Designing a nanobody against an acylphosphatase

A leucine at the end of a helix marks this site on the acylphosphatase of Marinobacter nauticus. Beside it lie a loop glycine with an accessible backbone and the face of a second helix, with charged residues around the rim.

Target sequence: MTINRWHLLVSGKVQGVYYRASTEQKARELGLTGWVRNLPDGRVEIVAEGEPLQLKALHEWCHEGPERAVVDEVAAQELPATQEFTDFRTTH

Starting nanobody (VHH): QVQLQESGGGLVQPGGSLRLSCAASGLPFSNAVKSWYRQAPGKERELVATTFKSGSEPQYADSVKGRFTISRDNAKNTVSLQMNSLKPEDTAVYYCNLMRYEDGERQQYWGQGTQVTVSS

Folding the sequences together gives this model.
């Protein structure tokens, strides 16, 4: 079983539009662990761990987001997995 | 208490087709992420196909895209893998996997596996 870790930074109109809550729900539906948070600069930051196909599905969803979001960019970086997570949560 | 039973494996010639099936009991099936994995001799187990409870489209490994189709039947608590245009490199033990969040934590369940052999 291959576990990868992705770090995602989402730019655009992505705060105040339920992006974090929607990300938490989507990540759980995809079987991923990790977290999502708002950054002070207006972006949304996501760290997710799971299988490559599950992570690919999250990445594709992040470009759309919830209905009121307007996503300008999703910057993605693959990192070594730590397997430290057992859930997926919104954090601060 | 959770039980997964794979079926449909066997010996087939190259270019042939097989349909694998996995019957689940003991958990809410419709809420789970459903996947097929395979493990060839001397290799690590790899993810082949995944279908989700959400509106997300099924995902496939590049090596099987266009040849394999994952599907589910929530009324029968089954997930299936239609495998067409089979090649010798598809030879492996195929495993059913279900994953869901229970009490806030991710849980996974595995079947015992079914052998698929593609040989002339």
């Amino acid at each position: 079983m291959t576990i990868n870790r992705w770090h995602l930074l989402v730019s655009g109109k992505v705060q105040g539009v339920y992006y974090r809550a929607s990300t938490e729900q989507k990540a759980r539906e995809l079987g991923l662990t990790g977290w999502v948070r708002n950054l002070p600069d207006g972006r949304v930051e996501i760290v997710a761990e799971g299988e490559p196909l599950q992570l690919k599905a999250l990445h594709e969803w992040c470009h759309e987001g919830p209905e009121r979001a307007v996503v300008d960019e999703v910057a993605a970086q693959e990192l070594p997995a730590t397997q430290e997570f057992t859930d997926f949560r919104t954090t601060h | 208490q959770v039980q997964l039973q794979e079926s449909g494996g066997g010996l087939v010639q190259p270019g042939g087709s097989l349909r694998l099936s996995c019957a689940a009991s003991g958990l809410p099936f419709s809420n789970a992420v459903k996947s097929w994995y395979r493990q060839a001799p001397g290799k690590e187990r790899e993810l082949v196909a995944t279908t989700f409870k959400s509106g997300s489209e099924p995902q496939y490994a590049d090596s099987v895209k266009g040849r394999f189709t994952i599907s589910r039947d929530n009324a029968k608590n089954t997930v299936s893998l239609q495998m067409n245009s089979l090649k010798p490199e598809d030879t492996a033990v195929y495993y059913c996997n279900l994953m869901r969040y229970e009490d806030g934590e991710r849980q996974q369940y595995w079947g015992q596996g079914t052998q698929v052999t593609v040989s002339s």

All structures and outcomes described here were computed, and none was checked by experiment. Numbering runs sequentially along each chain and follows no antibody scheme.

In the starting model, the binder's CDR1 and CDR2 met that leucine, target L30. CDR3 lay across target G31 and reached T86 and D87, while the framework touched target M1, E51 and L53. Each round altered the best design so far, called the reference, and was judged against it.

Round 1. The change V33Y, in CDR1, had a negative predicted effect. The valine had rested against target L30, and with tyrosine the binder could not be placed reliably. A large aromatic ring probably needed more room than this position offered.

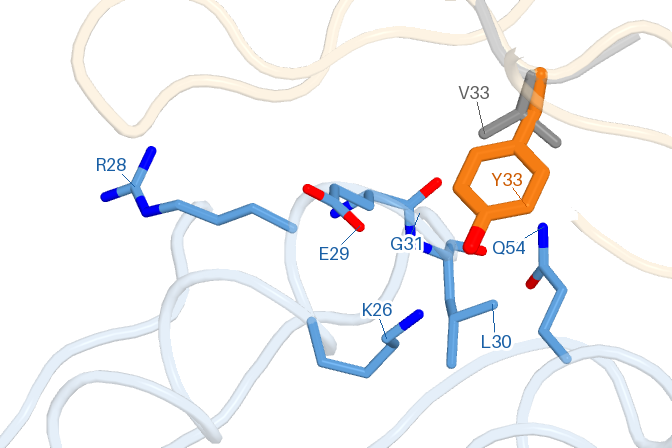
V33Y laid onto the earlier pose, with the old side chain gray, the new one orange and target residues, including L30, G31 and Q54, blue. These views use one predicted model apiece and draw its polar contacts as dashes; the text counts only contacts that most of the models share.

Round 2. With G104A and E105D in CDR3, predicted binding was reduced. Both original residues had only grazed target T86, and the glycine also came near R28 and D87. The variant had no dependable pose, which such light contacts do not explain, although replacing glycine can restrict the shapes open to a loop.

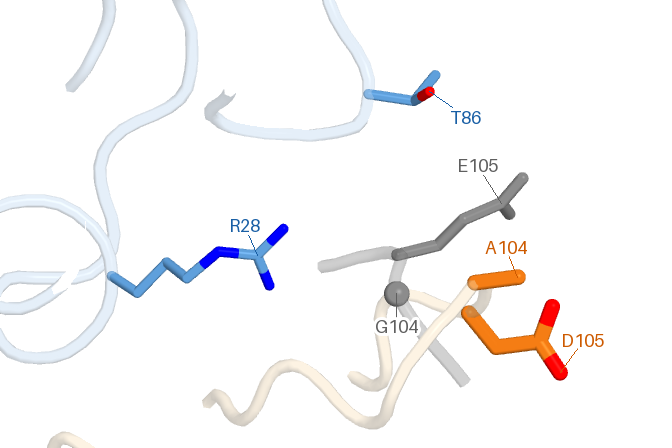
G104A and E105D laid onto the earlier pose, near target R28 and T86.

Round 3. The variant carrying F52L in CDR2 and E105R in CDR3 was predicted to bind worse. Binder F52 had spanned target L30 and A57, one on each helix, whereas E105 was peripheral. No convincing complex emerged. Leucine may have covered this nonpolar patch less fully, but the charge reversal could also have contributed.

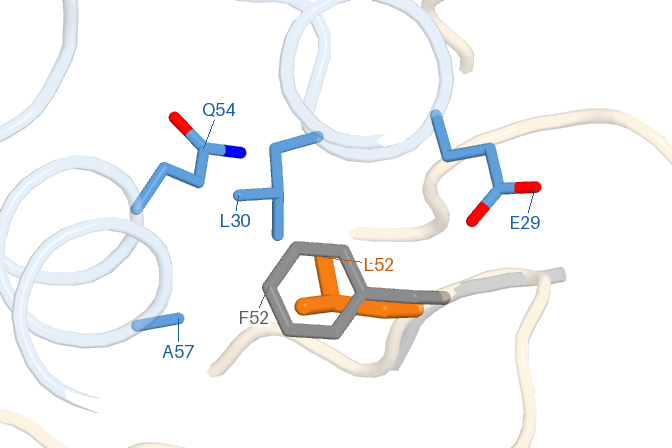
F52L among target E29, L30, Q54 and A57.

Round 4. R106A was made in CDR3, and predicted affinity fell. The arginine had hydrogen-bonded to the backbone of target G31 and lain against G31 and T33, while its own backbone bonded to that of target T86. Alanine has neither the reach nor the side-chain donors of arginine, which may be why the pose became uncertain.

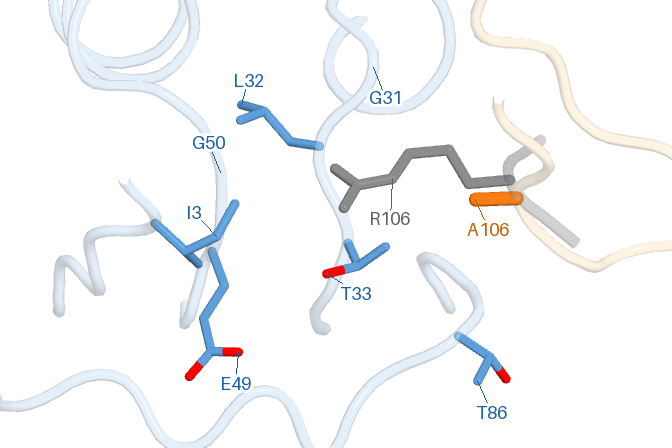
R106A with target G31, T33, E49 and T86.

Round 5. Combining F52W and S56P in CDR2 gave what was expected to be a weaker binder. The old residues had supplied packing on target L30 and A57 and a hydrogen bond to target K26, respectively, and the variant had no trustworthy pose. Tryptophan adds bulk, while proline removes a hydroxyl and constrains the backbone, so either could have been responsible.

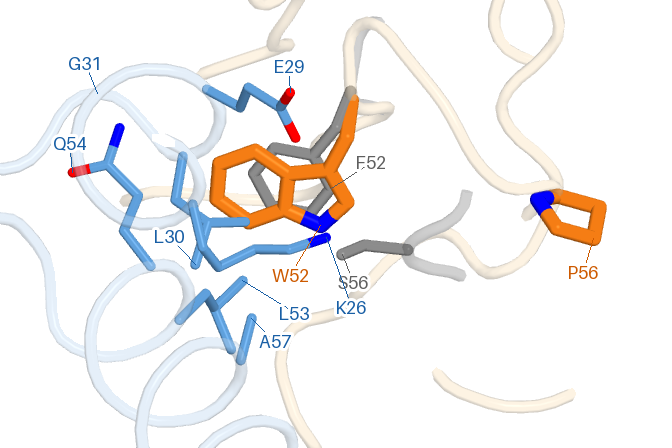
F52W and S56P laid onto the earlier pose, near target K26, L30 and A57.

Round 6. With S56T in CDR2 and Y101F in CDR3, predicted binding was improved. Threonine retained a hydroxyl and the hydrogen bond to target K26. Binder Y101 had touched target R28 and D87 and bonded to the backbone of L32, whereas phenylalanine settled against G31 and T33. Elsewhere, binder T50, F52 and Q59 gained contacts with target L53, Q54 and K56, respectively, while binder R106 gave up its packing on G31 and T33 and its backbone bond to T86. Losing the ring hydroxyl may have let the binder sit closer to the second helix, but neither change was tried alone. Both entered the reference.

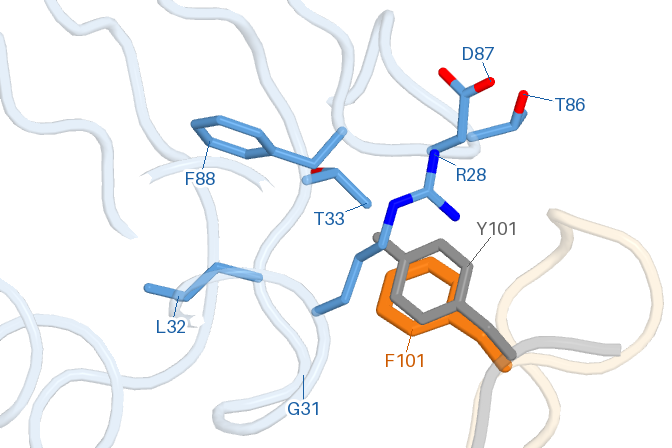
Y101F with target R28, G31, L32, T33 and D87.

Round 7. T50I and F52L, both in CDR2, had a strongly negative predicted effect. Binder T50 had touched target L53, and F52 had covered target L30, Q54 and A57. The variant could not be positioned with confidence. As in round 3, loss of the aromatic ring was a plausible cause, but F52L again had a companion.

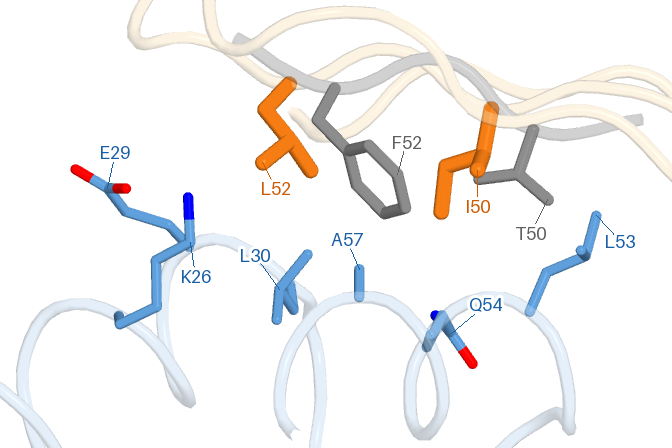
T50I and F52L facing target L30, L53, Q54 and A57.

Round 8. After K53Y in CDR2, predicted affinity fell sharply. The lysine had lain against target E29, placing a positive charge near an acidic side chain. Tyrosine is neutral and bulkier, and either property might account for the lack of a reliable pose.

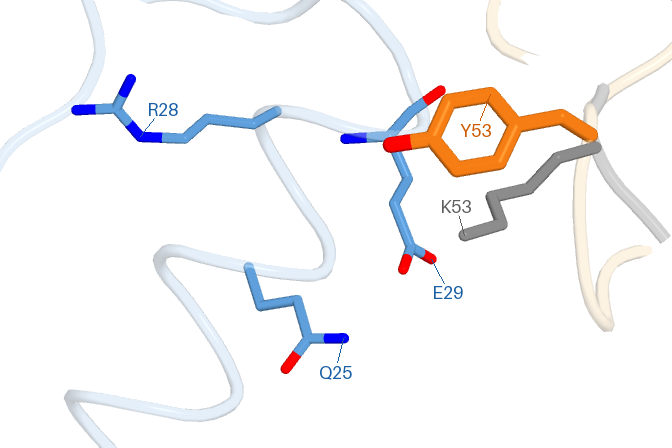
K53Y laid onto the earlier pose, beside target Q25, R28 and E29.

Round 9. The CDR3 variant R106Y was predicted to bind far worse. In the reference, the arginine hydrogen-bonded to the target backbone at G31 and E49. The variant's placement was uncertain, perhaps because a rigid phenol cannot reach backbone carbonyls as a flexible, guanidinium-tipped chain can.

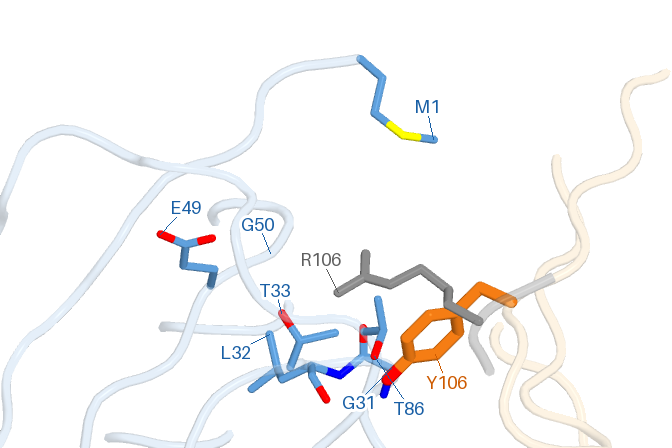
R106Y near target G31, T33, E49 and G50.

Round 10. K53I, in CDR2, greatly reduced predicted binding. It replaced the lysine beside target E29 with a branched hydrocarbon, and no credible pose resulted. Together with round 8, this suggested that the acidic rim favors a long, positive side chain over a neutral one.

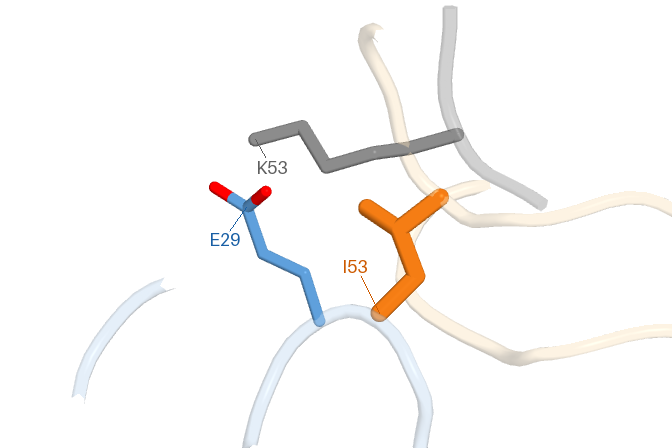
K53I beside target E29.

Round 11. The change Q108H, in CDR3, had a positive predicted effect. Glutamine and histidine both rested on target M1, so the contacts do not explain the gain, although a flat imidazole ring may offer methionine a better surface. H108 was carried forward.

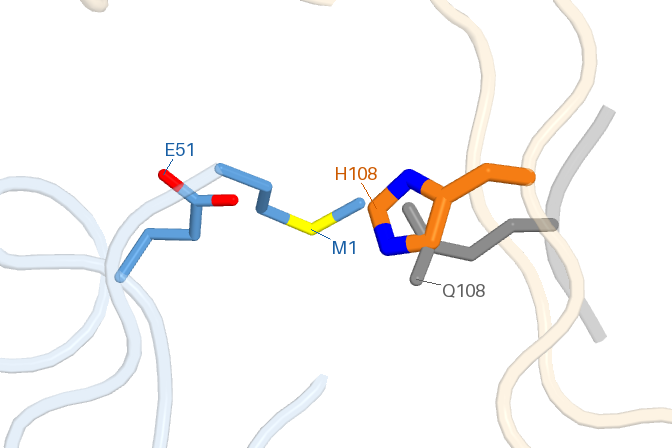
Q108H with target M1 and E51.

Round 12. With V33T in CDR1, the design was expected to be a much weaker binder. The valine in this reference lightly brushed target E29, L30, G31 and Q54. Threonine kept only faint contact with L30 and Q54, and a salt bridge between binder K53 and target E29 disappeared. Because the two side chains are similar in shape, the likely difficulty was a hydroxyl next to the target's leucine.

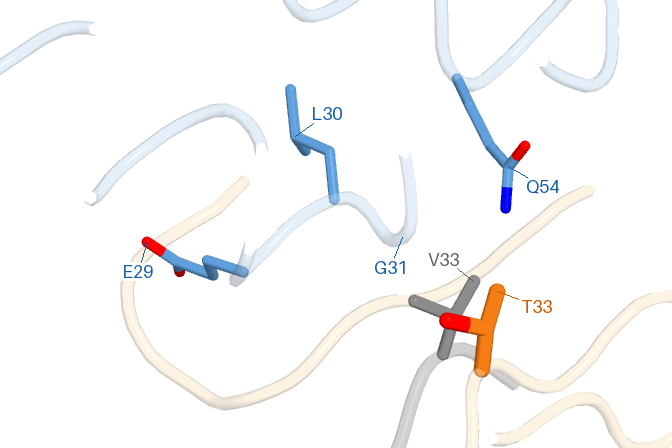
V33T among target E29, L30, G31 and Q54.

Round 13. K53Y in CDR2 was paired with G104T in CDR3, and predicted affinity fell steeply. The lysine had formed the salt bridge to target E29, while the glycine scarcely reached target T86. No dependable complex was obtained. K53Y alone had been very unfavorable in round 8 and may have sufficed here, leaving the effect of G104T unknown.

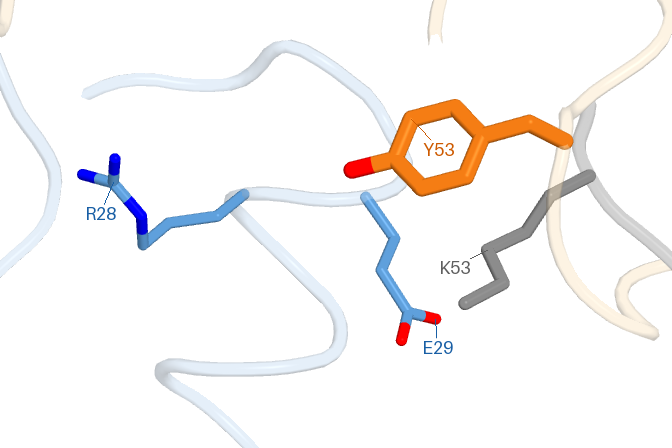
K53Y near target R28 and E29.

Round 14. The CDR3 variant M99L was predicted to bind better. Leucine lay against target G31 just as methionine had, and the differences appeared nearby. Binder V33 gained packing on target Q54, and binder R106 gained contact with target T33 and a salt bridge to E51. Hydrogen bonds from binder Y37 to target E51 and from R106 to the target E49 backbone were lost. The shorter, branched side chain may have let its neighbors fit more closely. This variant became the reference.

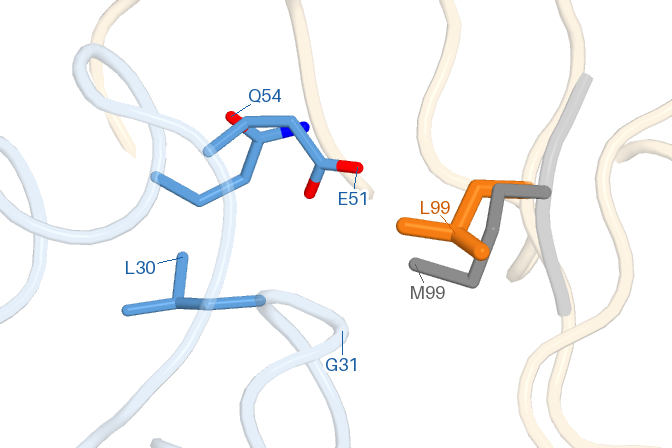
M99L with target L30, G31, E51 and Q54.

Round 15. For R106E, in CDR3, the predicted effect was strongly negative. Arginine had bonded to the backbone of target G31, touched T33 and paired with E51. Glutamate, which gave no reliable pose, cannot donate that bond and would probably repel E51. Alanine, tyrosine and glutamate all lack the combination of length and positive charge that this position appeared to favor.

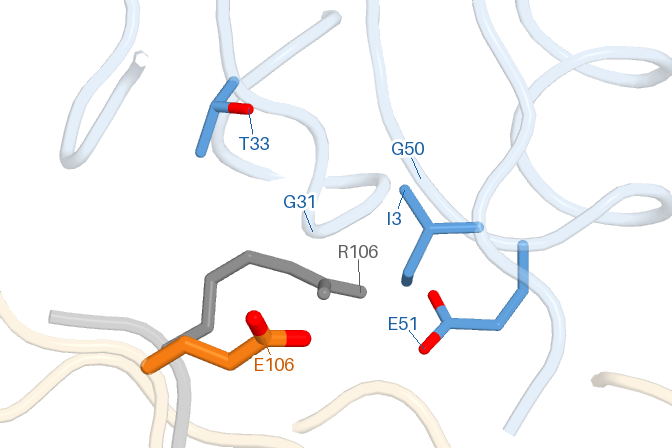
R106E laid onto the earlier pose, near target G31, T33 and E51.

Round 16. Following V33L in CDR1, predicted binding was greatly reduced. Valine had contacted target L30 and Q54, but leucine kept only Q54. Binder Y37 regained its bond to target E51, yet the salt bridges from binder K53 and R106 were lost, as was the R106 bond to target G31. With rounds 1 and 12, this implied a need for a side chain both small and nonpolar.

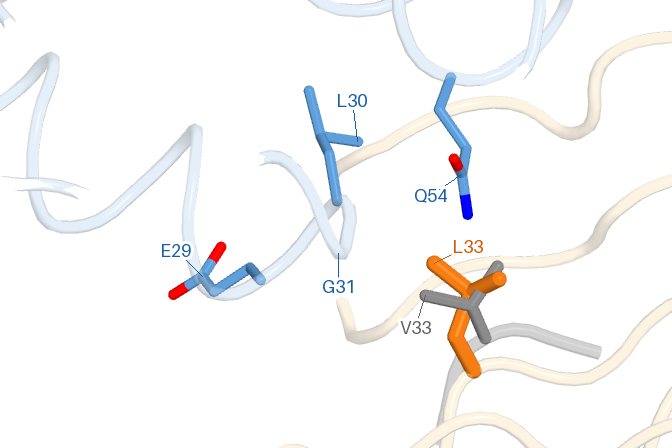
V33L among target E29, L30, G31 and Q54.

Round 17. S35T was made in CDR1, and predicted affinity fell. Serine had just reached target Q54, whereas threonine made no persistent contact. Binder Y37 gained packing and a hydrogen bond with target E51, and binder L47 met target P52. However, E51 lost its salt bridge with binder R106 and a hydrogen bond with binder H108, and binder V33 no longer packed against target Q54. The added methyl group probably acted indirectly, by shifting its neighbors.

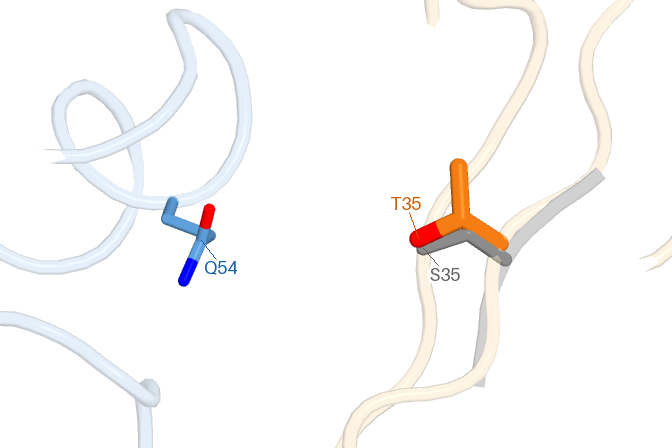
S35T beside target Q54.

Round 18. The design with Q59N in CDR2 was predicted to bind much worse. Glutamine had stretched along target L53, K56 and A57 and hydrogen-bonded to E60. Asparagine carries the same amide on a chain one carbon shorter, so insufficient reach is a reasonable explanation for its uncertain pose.

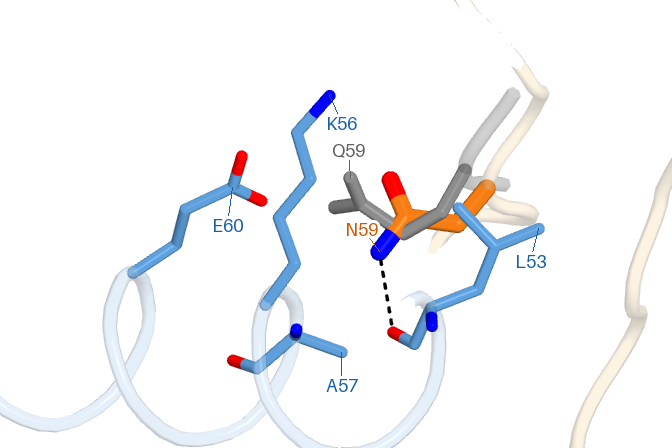
Q59N facing target L53, K56, A57 and E60.

The best design was the reference established in round 14, carrying S56T, M99L, Y101F and Q108H. It was expected to be a far stronger binder than the starting nanobody, and its interface was modelled with confidence.

Final sequence: QVQLQESGGGLVQPGGSLRLSCAASGLPFSNAVKSWYRQAPGKERELVATTFKSGTEPQYADSVKGRFTISRDNAKNTVSLQMNSLKPEDTAVYYCNLLRFEDGERQHYWGQGTQVTVSS

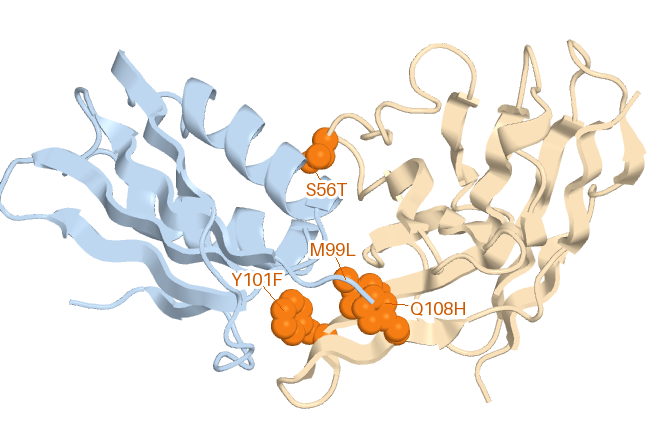
The final complex, with the target pale blue, the binder pale orange and the side chains changed by S56T, M99L, Y101F and Q108H as orange spheres.

Against this target, the predictions favor a closely fitted nonpolar center. Small binder V33 and aromatic F52 cover target L30 and Q54, binder L99 and F101 cover the region around target G31, and binder L47 and T50 meet target L53. The preferences for F52 and F101 are less certain, since those positions were only changed alongside others.

Around that center, they favor polar side chains of suitable length and charge: binder K53 for target E29, binder R106 for target E51 and the G31 backbone, and binder Q59 for target E60. A hydroxyl at binder position 56 meets target K26, and histidine at binder position 108 suits target M1 and E51. The predictions argue against bulk or polarity at binder position 33, branching at 35, a shorter chain at 59 and loss of the positive residues at 53 and 106. Every predicted gain came from modest changes that left those residues in place.